The target was a LuxR-family regulatory protein from Sphingomonadaceae.

Target sequence: MDDPSHDPINQLTPRELETLRAIALGLSAKEVAKLLNIAPRTVERHIDHIRLKTRTRNRSHMVAFAIANGLV

Starting antibody Fv, numbered sequentially along its heavy (H:) and light (L:) chains: VH: QVQLQQPGSELVRPGASVKLSCKASGYTLTRSFIHWVKQRPGQGLEWIGNIIAHFGETNYNEKFKRKATLTVDTSSNTAYMELSSLTSEDSAVYFCTVNGLGYWGQGTSVTVSS VL: DVVMTQTPLSLPVSLGDQASISCRSSQSLLYGGVPAVLHWYLQKPGQSPKLLIYKVSNRASGVPDRFSGSGSGTDFTLKISRVEAEDLGVYFCSQLFRKTATFGGGTKLEIK

Predicted starting complex, target first:
Amino acid sequence: MDDPSHDPINQLTPRELETLRAIALGLSAKEVAKLLNIAPRTVERHIDHIRLKTRTRNRSHMVAFAIANGLV
Amino acid sequence: QVQLQQPGSELVRPGASVKLSCKASGYTLTRSFIHWVKQRPGQGLEWIGNIIAHFGETNYNEKFKRKATLTVDTSSNTAYMELSSLTSEDSAVYFCTVNGLGYWGQGTSVTVSS
Amino acid sequence: DVVMTQTPLSLPVSLGDQASISCRSSQSLLYGGVPAVLHWYLQKPGQSPKLLIYKVSNRASGVPDRFSGSGSGTDFTLKISRVEAEDLGVYFCSQLFRKTATFGGGTKLEIK
């Protein structure tokens, strides 16, 4: 049963939330890595976790999710 | 379970300010949008604005930009709305709501009376 | 800004009737297969809105199955298959899209 208290955005870690917002604003994974001062591999792991938590399948879907849920 | 605790009522004088609180339990406010909503007696719901503390971002309905100021105290997990220069038009119930408008506080009834 | 137009304003019914309430948005809420953040509430006098349906068609916990939501894009509907006395009150829709939210004007469900 889906319950509003199970809010995918609230389930994101601080770094995952920052990553999702940056991607939705149009940054590449490499640009996100530079912005957040972390390794590109770490950005990829954040993206994988974001997709699992938000049930999104690709970048376009992640951006749509961010827009629809008011993150950007 | 998620609870948003708001004081039941506030009685204030015209021209004064009031700061309304919304304390969350079972829900972390820091990384979420907290929305505030006005309802005058017998009337519909009017969105005031929202705040997400993690990004230092507030968004206001234009009608309320000069009326309301939204803040969050992350250490106490409490959201606040300050209403300034109160008039009788500000007498209403004010709700806080989170989780994409899914969970609502019980509201604070503000009465502006001389 | 997204405007939500809710109809009817007042819906008189007899107990046991089917009721149907509509919200229409001024622009599409459909984005890339992501469910619209469109909710339905019942508000009784002196109470906060109580969530009935979230994200168009999902019933909130404890909400009877006589309540259903449907729609997409700009047109959304709440249906009550058999109205009971406890269902009387004012119904609102809400939408959250991008960084703002708006509400329908409300529908008073009342005994004819």

All structures and changes in binding described here were computed, and none was measured.

## Mutant 1: H:Gly100

Changing H:glycine 100 to asparagine in CDR-H3 was predicted to improve binding over the starting design. Glycine had made no steady target contact, whereas the new amide hydrogen-bonded to target Asn69, plausibly explaining the gain. Elsewhere, the H:Thr28 backbone gained a hydrogen bond to target Asn10, and L:Val34 lost its packing against Ala68. This mutant became the best design so far.

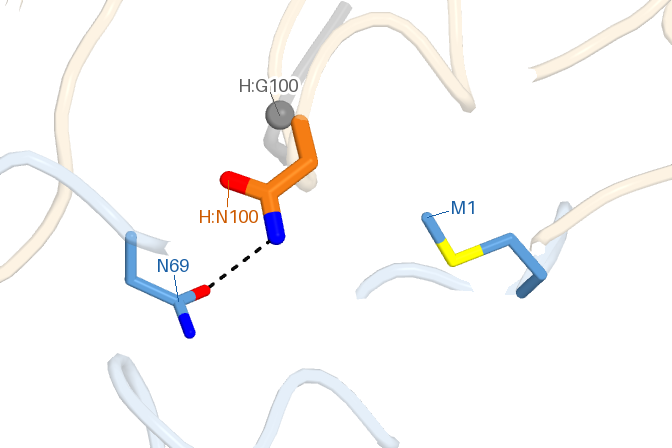
H:glycine 100 to asparagine near target Met1 and Asn69, with the old side chain gray, the new one orange and target residues blue. These views use one predicted model apiece and draw its polar contacts as dashes; a bond that most other predictions lack is treated as absent in the text.

## Mutant 2: H:Arg31

Substituting H:arginine 31 to lysine in CDR-H1 left predicted binding about the same. Both side chains hydrogen-bonded to the target backbone at Asn10 and Leu12 and packed against Pro14 and Leu17. Either long, positively charged residue apparently suited this spot. Arginine stayed.

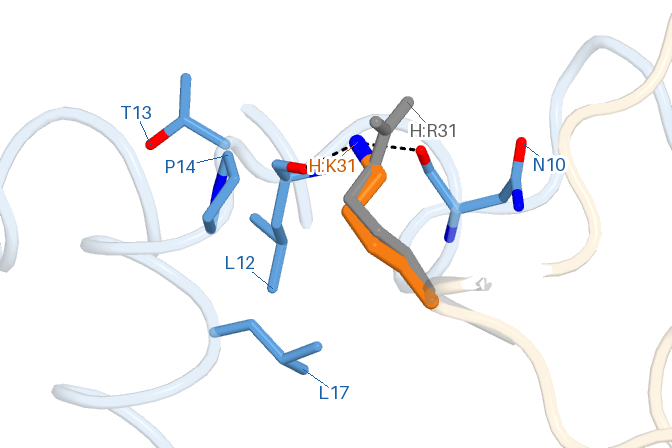
H:arginine 31 to lysine beside target Asn10, Leu12, Pro14 and Leu17.

## Mutant 3: H:Tyr103

The substitution of H:tyrosine 103 to phenylalanine, at the end of CDR-H3, was expected to enhance affinity. Tyrosine had no steady contact in the best design so far, while phenylalanine packed against target Pro4. L:Ala60 and the L:Ser61 backbone also picked up contacts with target Asp2. The target's N-terminal loop may have settled more closely against the antibody. The substitution was carried forward.

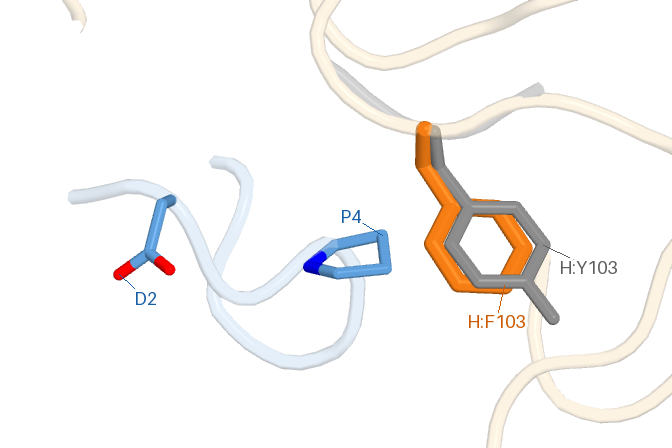
H:tyrosine 103 to phenylalanine near target Asp2 and Pro4.

## Mutant 4: H:Thr28 and L:Leu96

Together, H:threonine 28 to asparagine in CDR-H1 and L:leucine 96 to arginine in CDR-L3 were predicted to improve binding. H:Asn28 kept threonine's backbone hydrogen bond to target Asn10. L:Arg96 reached the backbone of target Asn69, where leucine had made no steady contact. Arginine is well suited to donating hydrogen bonds to exposed carbonyls at a helix end, but the paired change could not assign credit.

The light chain also gained contacts with target His61, Phe65 and Ala68, while some packing against Asp2 and Pro4 disappeared. Both substitutions entered the best design so far.

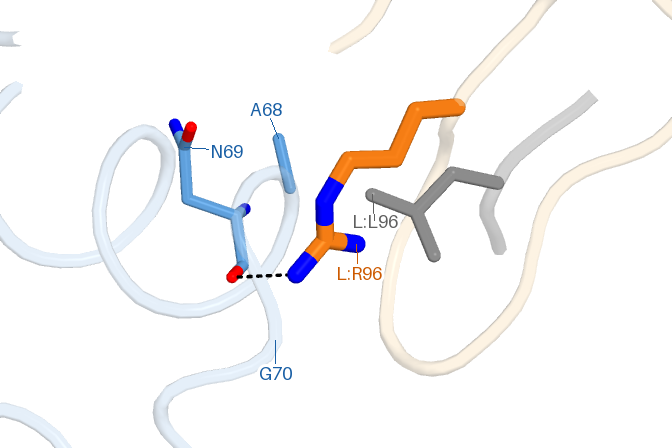
L:leucine 96 to arginine beside target Ala68, Asn69 and Gly70.

## Mutant 5: H:Phe103

Reverting H:phenylalanine 103 to tyrosine made no clear difference to expected affinity. Phenylalanine by now only grazed target Pro4, and tyrosine brushed Ser5 and His6. With so little contact, the hydroxyl seemed unimportant in this background, so the earlier gain may have depended on its context. Phenylalanine remained.

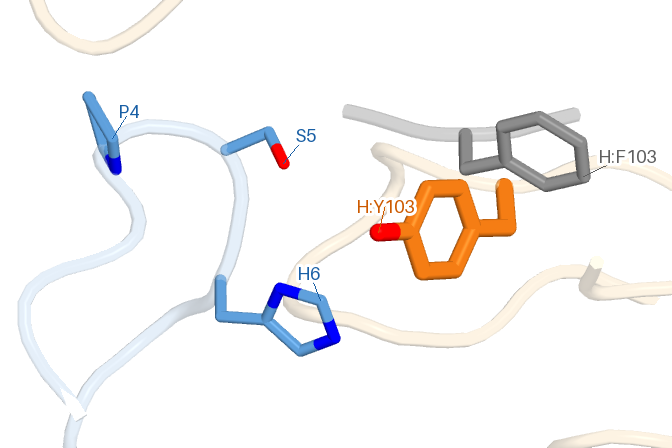
H:phenylalanine 103 to tyrosine near target Pro4, Ser5 and His6.

## Mutant 6: H:Arg31

On the updated design, H:arginine 31 to lysine was predicted to have little effect on binding. Lysine kept the hydrogen bond to the target Leu12 backbone and the packing on Pro14, added a bond to the Asn10 backbone, and lost Leu17. These small differences may have offset one another. Lysine was not adopted.

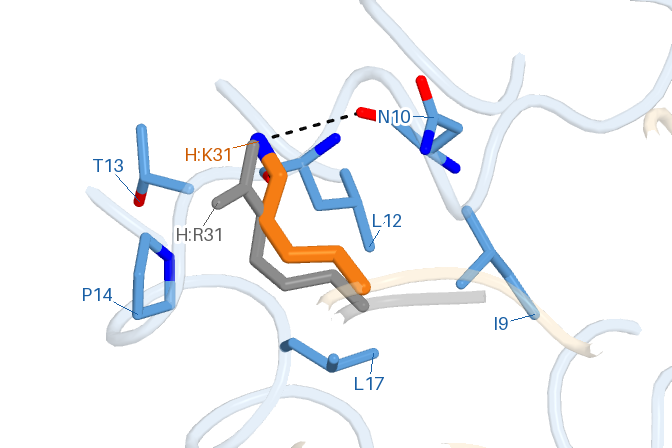
H:arginine 31 to lysine with target Asn10, Leu12, Pro14 and Leu17.

## Mutant 7: H:Phe55

Changing H:phenylalanine 55 to serine in CDR-H2 was expected to reduce affinity sharply. The ring had lain against Leu17, Glu18 and Arg21 on a target helix, whereas serine made no steady contact. The pose shifted, and CDR-H1 lost hydrogen bonds to target Asp7 and the Leu12 backbone. The ring probably served as an anchor that a small polar group could not replace. This mutant was dropped.

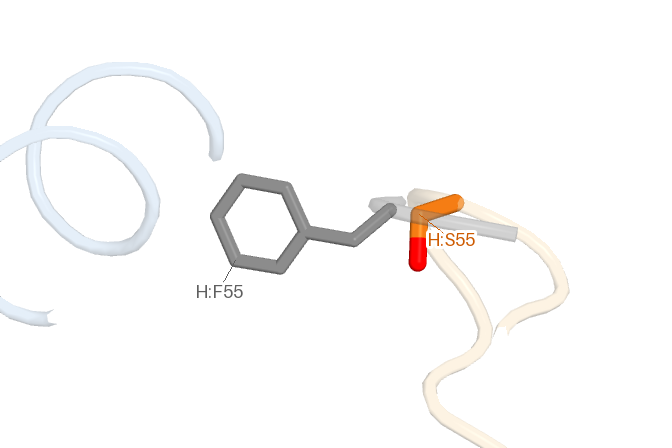
H:phenylalanine 55 to serine, with the old binder laid onto the new pose and no target residue close enough to draw.

## Mutant 8: H:Arg31 and H:Phe103

Combining H:arginine 31 to lysine with H:phenylalanine 103 to tyrosine left expected affinity essentially unchanged. H:Lys31 bonded to the target backbone at Asn10 and Leu12 and packed on Leu17, but lost Pro14. H:Tyr103 exchanged a glancing contact with target Pro4 for one with Asp3. These conservative substitutions appeared as neutral together as apart, and neither was kept.

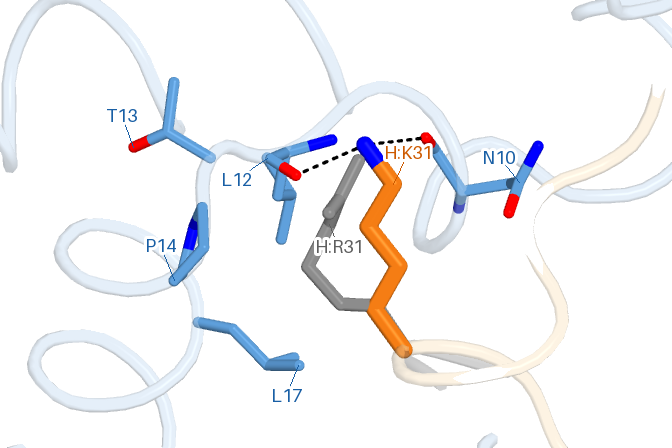
H:arginine 31 to lysine near target Asn10, Leu12, Pro14 and Leu17.

## Mutant 9: H:Phe103

The change of H:phenylalanine 103 to proline was predicted to impair binding severely. Proline packed against target Pro4, which phenylalanine had only grazed, so the local contact did not explain the loss. Farther away, CDR-H1 lost hydrogen bonds to target Asp7, Asn10 and Leu12. Proline restricts the backbone and lacks an amide hydrogen, so it may have strained the base of CDR-H3. It was rejected.

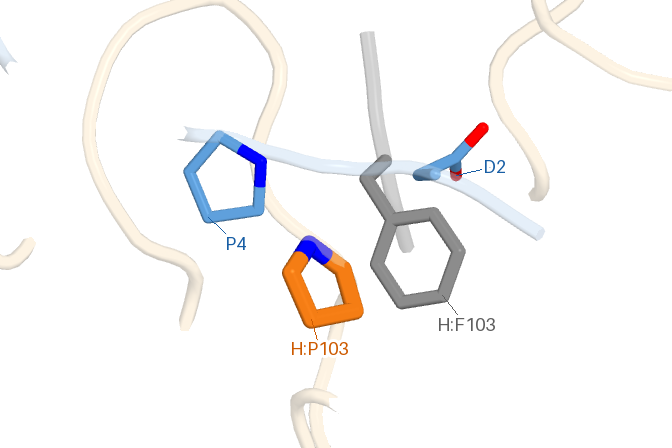
H:phenylalanine 103 to proline near target Asp2 and Pro4.

## Mutant 10: H:Phe103

With H:phenylalanine 103 to methionine, predicted binding held roughly steady. Methionine made no lasting target contact, and L:Tyr54 packed against target Pro4 instead of Met1. Position 103 apparently needed neither an aromatic ring nor a direct contact, consistent with a backbone explanation for proline's effect. The best design so far was unchanged.

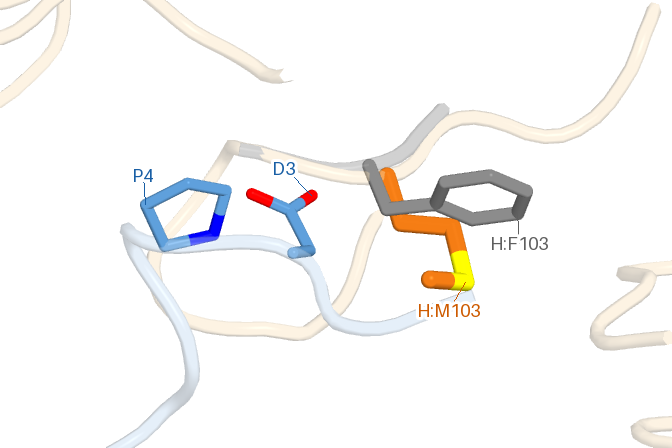
H:phenylalanine 103 to methionine near target Asp3 and Pro4.

## Mutant 11: L:Tyr54

In the light-chain framework, L:tyrosine 54 to isoleucine was expected to leave affinity about where it was. Tyrosine had packed on target Met1 and hydrogen-bonded to the Asp2 backbone. Isoleucine packed on Pro4 and Ser5 instead, suggesting an adaptable target N-terminus. The CDR-H1 hydrogen bonds lost with H:Pro103 disappeared here too, though H:Tyr27 gained one to target Asn10, so their loss did not necessarily carry a penalty. Tyrosine was retained.

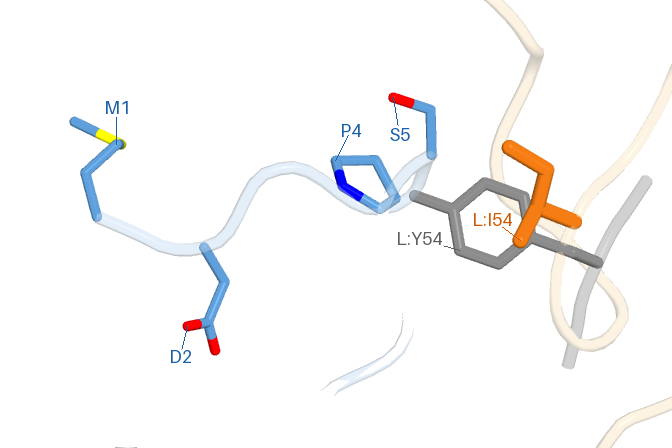
L:tyrosine 54 to isoleucine beside target Met1, Asp2, Pro4 and Ser5.

## Mutant 12: H:Asn28

No appreciable change in binding was predicted for H:asparagine 28 to leucine. The backbone hydrogen bond to target Asn10 vanished, and leucine made no steady contact. H:Arg31 lost its contacts too, while H:Phe33 gained packing on target Ile9 and Leu71, perhaps compensating. This tolerance hinted that L:Arg96 had mattered more in mutant 4, although it was never tried alone. Asparagine stayed.

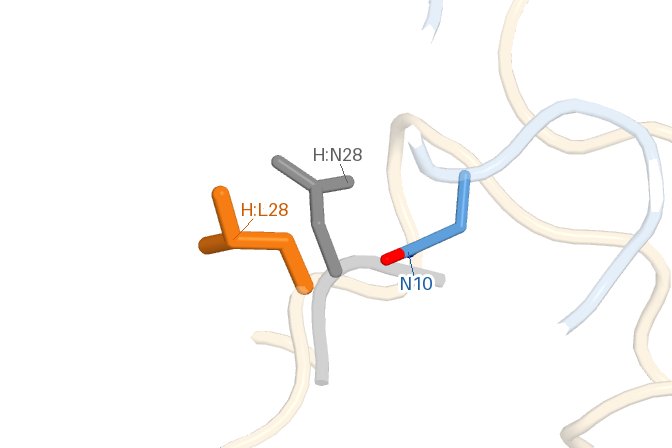
H:asparagine 28 to leucine near target Asn10.

## Mutant 13: H:Tyr27

Substituting H:tyrosine 27 to isoleucine in CDR-H1 had little effect on expected affinity. Tyrosine had hydrogen-bonded to target Asp7 and packed against Asn10. Isoleucine, with no hydroxyl to offer, only brushed Asn10. A new hydrogen bond from H:Asn99 to target Asn10 may have made up some of the difference. The substitution was not carried forward.

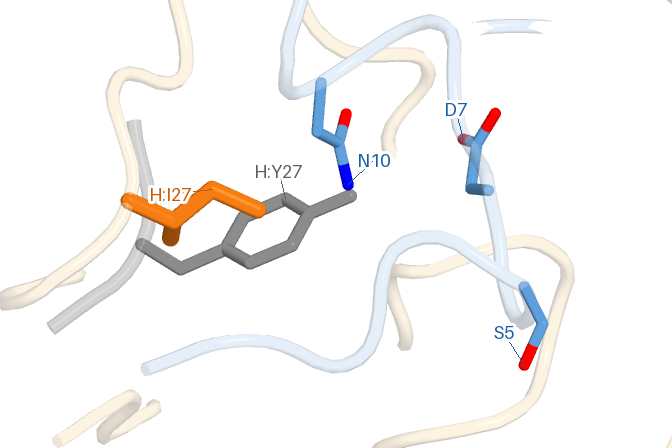
H:tyrosine 27 to isoleucine near target Ser5, Asp7 and Asn10.

## Mutant 14: H:Phe55 and L:Tyr54

The pair H:phenylalanine 55 to tryptophan and L:tyrosine 54 to histidine was predicted neither to improve nor to impair binding. Like phenylalanine, H:Trp55 packed on target Leu17, Glu18 and Arg21. L:His54 gave up tyrosine's contacts with target Met1 and Asp2. A larger aromatic ring seemed acceptable at H:55, though opposing effects of the two substitutions could not be excluded. Neither was adopted.

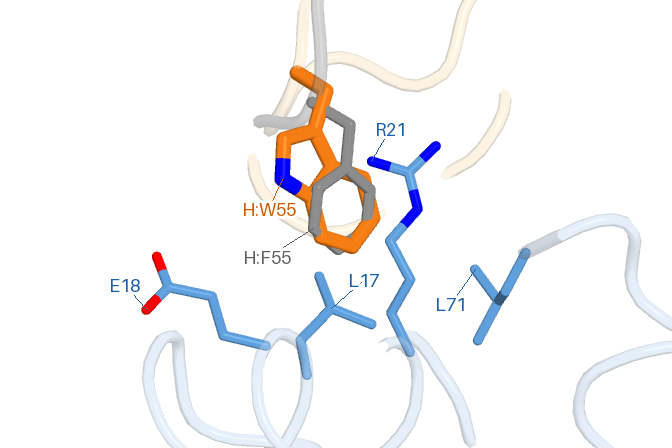
H:phenylalanine 55 to tryptophan beside target Leu17, Glu18, Arg21 and Leu71.

## Mutant 15: L:Ser61

Expected affinity was much the same after changing L:serine 61 to histidine in CDR-L2. Serine had no steady contact in the best design so far, while histidine packed against target Met1. A chain terminus is often mobile, which may explain why touching it added little. Serine remained.

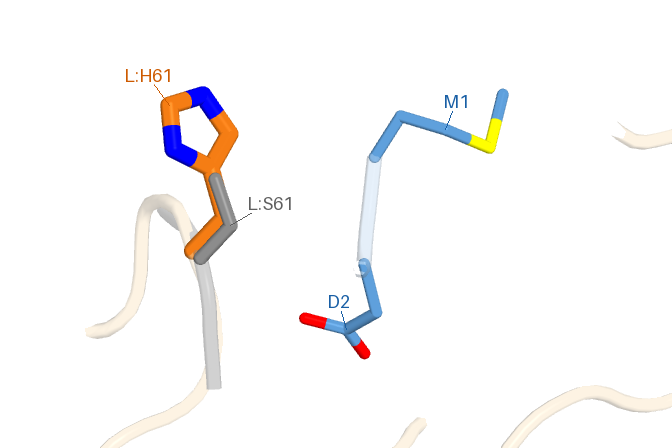
L:serine 61 to histidine near target Met1 and Asp2.

## Mutant 16: H:Tyr27

Changing H:tyrosine 27 to serine produced no clear shift in predicted binding. Serine held neither target Asp7 nor Asn10, and the neighbouring H:Asn28 lost its backbone hydrogen bond. No new contact compensated, suggesting that this edge of CDR-H1 contributed little despite its hydrogen bonds. Tyrosine was kept.

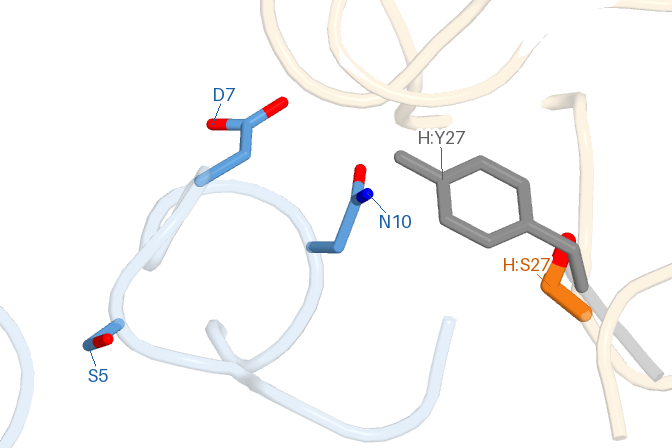
H:tyrosine 27 to serine near target Ser5, Asp7 and Asn10.

## Mutant 17: L:Gly33

The CDR-L1 substitution L:glycine 33 to lysine was expected to be roughly neutral for affinity. The backbone hydrogen bond to target His61 persisted, and lysine added packing against the same residue. There was evidently room for a side chain, but a flexible one probably gained little from that contact. Glycine stayed.

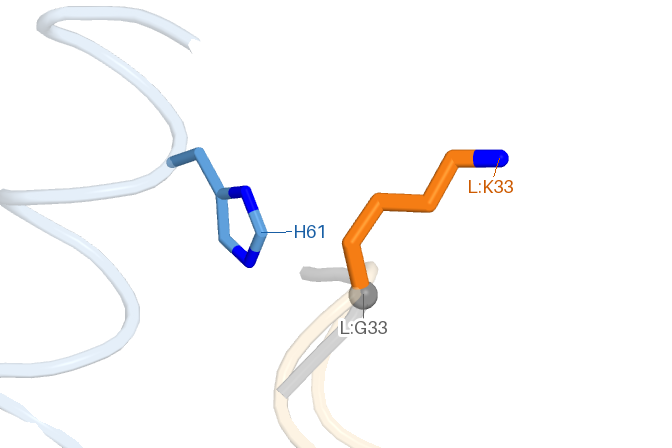
L:glycine 33 to lysine beside target His61.

## Mutant 18: H:Phe55

For H:phenylalanine 55 to aspartate, binding was predicted to be greatly impaired. Aspartate formed a salt bridge with target Arg21 but lost the ring's packing on Leu17, Glu18 and Arg21. It also brought negative charge near Glu18, and positively charged L:Lys99 ended up close to Arg21. Since uncharged serine had also fared badly, the lost packing was the likeliest cause. This mutant was discarded.

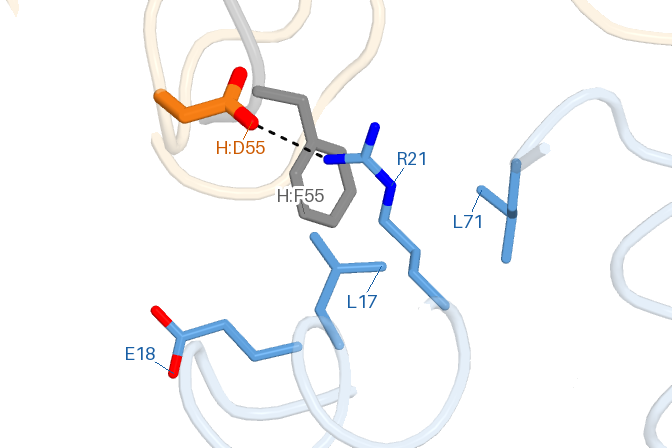
H:phenylalanine 55 to aspartate beside target Leu17, Glu18, Arg21 and Leu71.

## Final design

Mutant 4 was the best overall, carrying H:Asn28, H:Asn100, H:Phe103 and L:Arg96. It was predicted to bind far better than the starting design, with a confidently modelled interface.

Final sequences: VH: QVQLQQPGSELVRPGASVKLSCKASGYNLTRSFIHWVKQRPGQGLEWIGNIIAHFGETNYNEKFKRKATLTVDTSSNTAYMELSSLTSEDSAVYFCTVNNLGFWGQGTSVTVSS VL: DVVMTQTPLSLPVSLGDQASISCRSSQSLLYGGVPAVLHWYLQKPGQSPKLLIYKVSNRASGVPDRFSGSGSGTDFTLKISRVEAEDLGVYFCSQRFRKTATFGGGTKLEIK

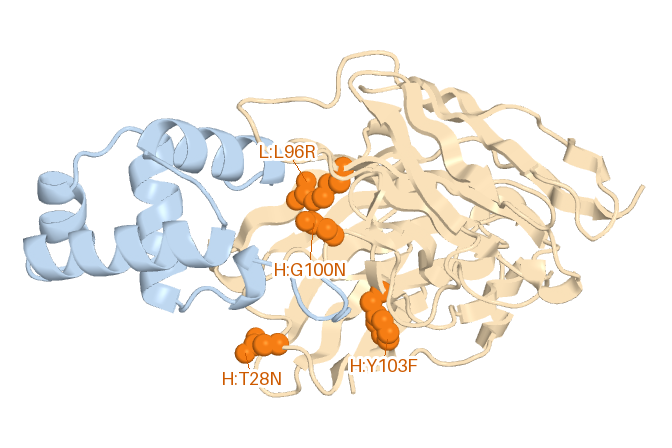
The final complex, with the target pale blue, the binder pale orange and side chains differing from the start shown as orange spheres.

## What the predictions favored

The clearest preference was for a large aromatic side chain at H:55, covering target Leu17, Glu18 and Arg21. Phenylalanine served, and tryptophan appeared tolerated. Beside it, H:His54 hydrogen-bonded to Glu18 and H:Glu57 paired with Arg21, though neither was varied. Arginine or lysine suited H:31, against the target backbone around Leu12.

At the end of the target's last helix, the predictions favored hydrogen-bonding partners for Asn69: asparagine at H:100 and, less certainly, arginine at L:96. Around them, L:Tyr31, L:Val34 and L:Phe97 packed on the patch formed by target Ala64, Phe65, Ile67 and Ala68, while L:Arg98 made backbone hydrogen bonds to Ala68 and Gly70. These surrounding positions were also untested.

H:27, H:28, L:33, L:54 and L:61 tolerated the substitutions tried, and H:103 accepted phenylalanine, tyrosine or methionine in the final background. An added contact with target Met1 or His61 brought no clear benefit. The predictions argued against proline at H:103 and against small polar or acidic residues at H:55, even when a salt bridge replaced the lost packing.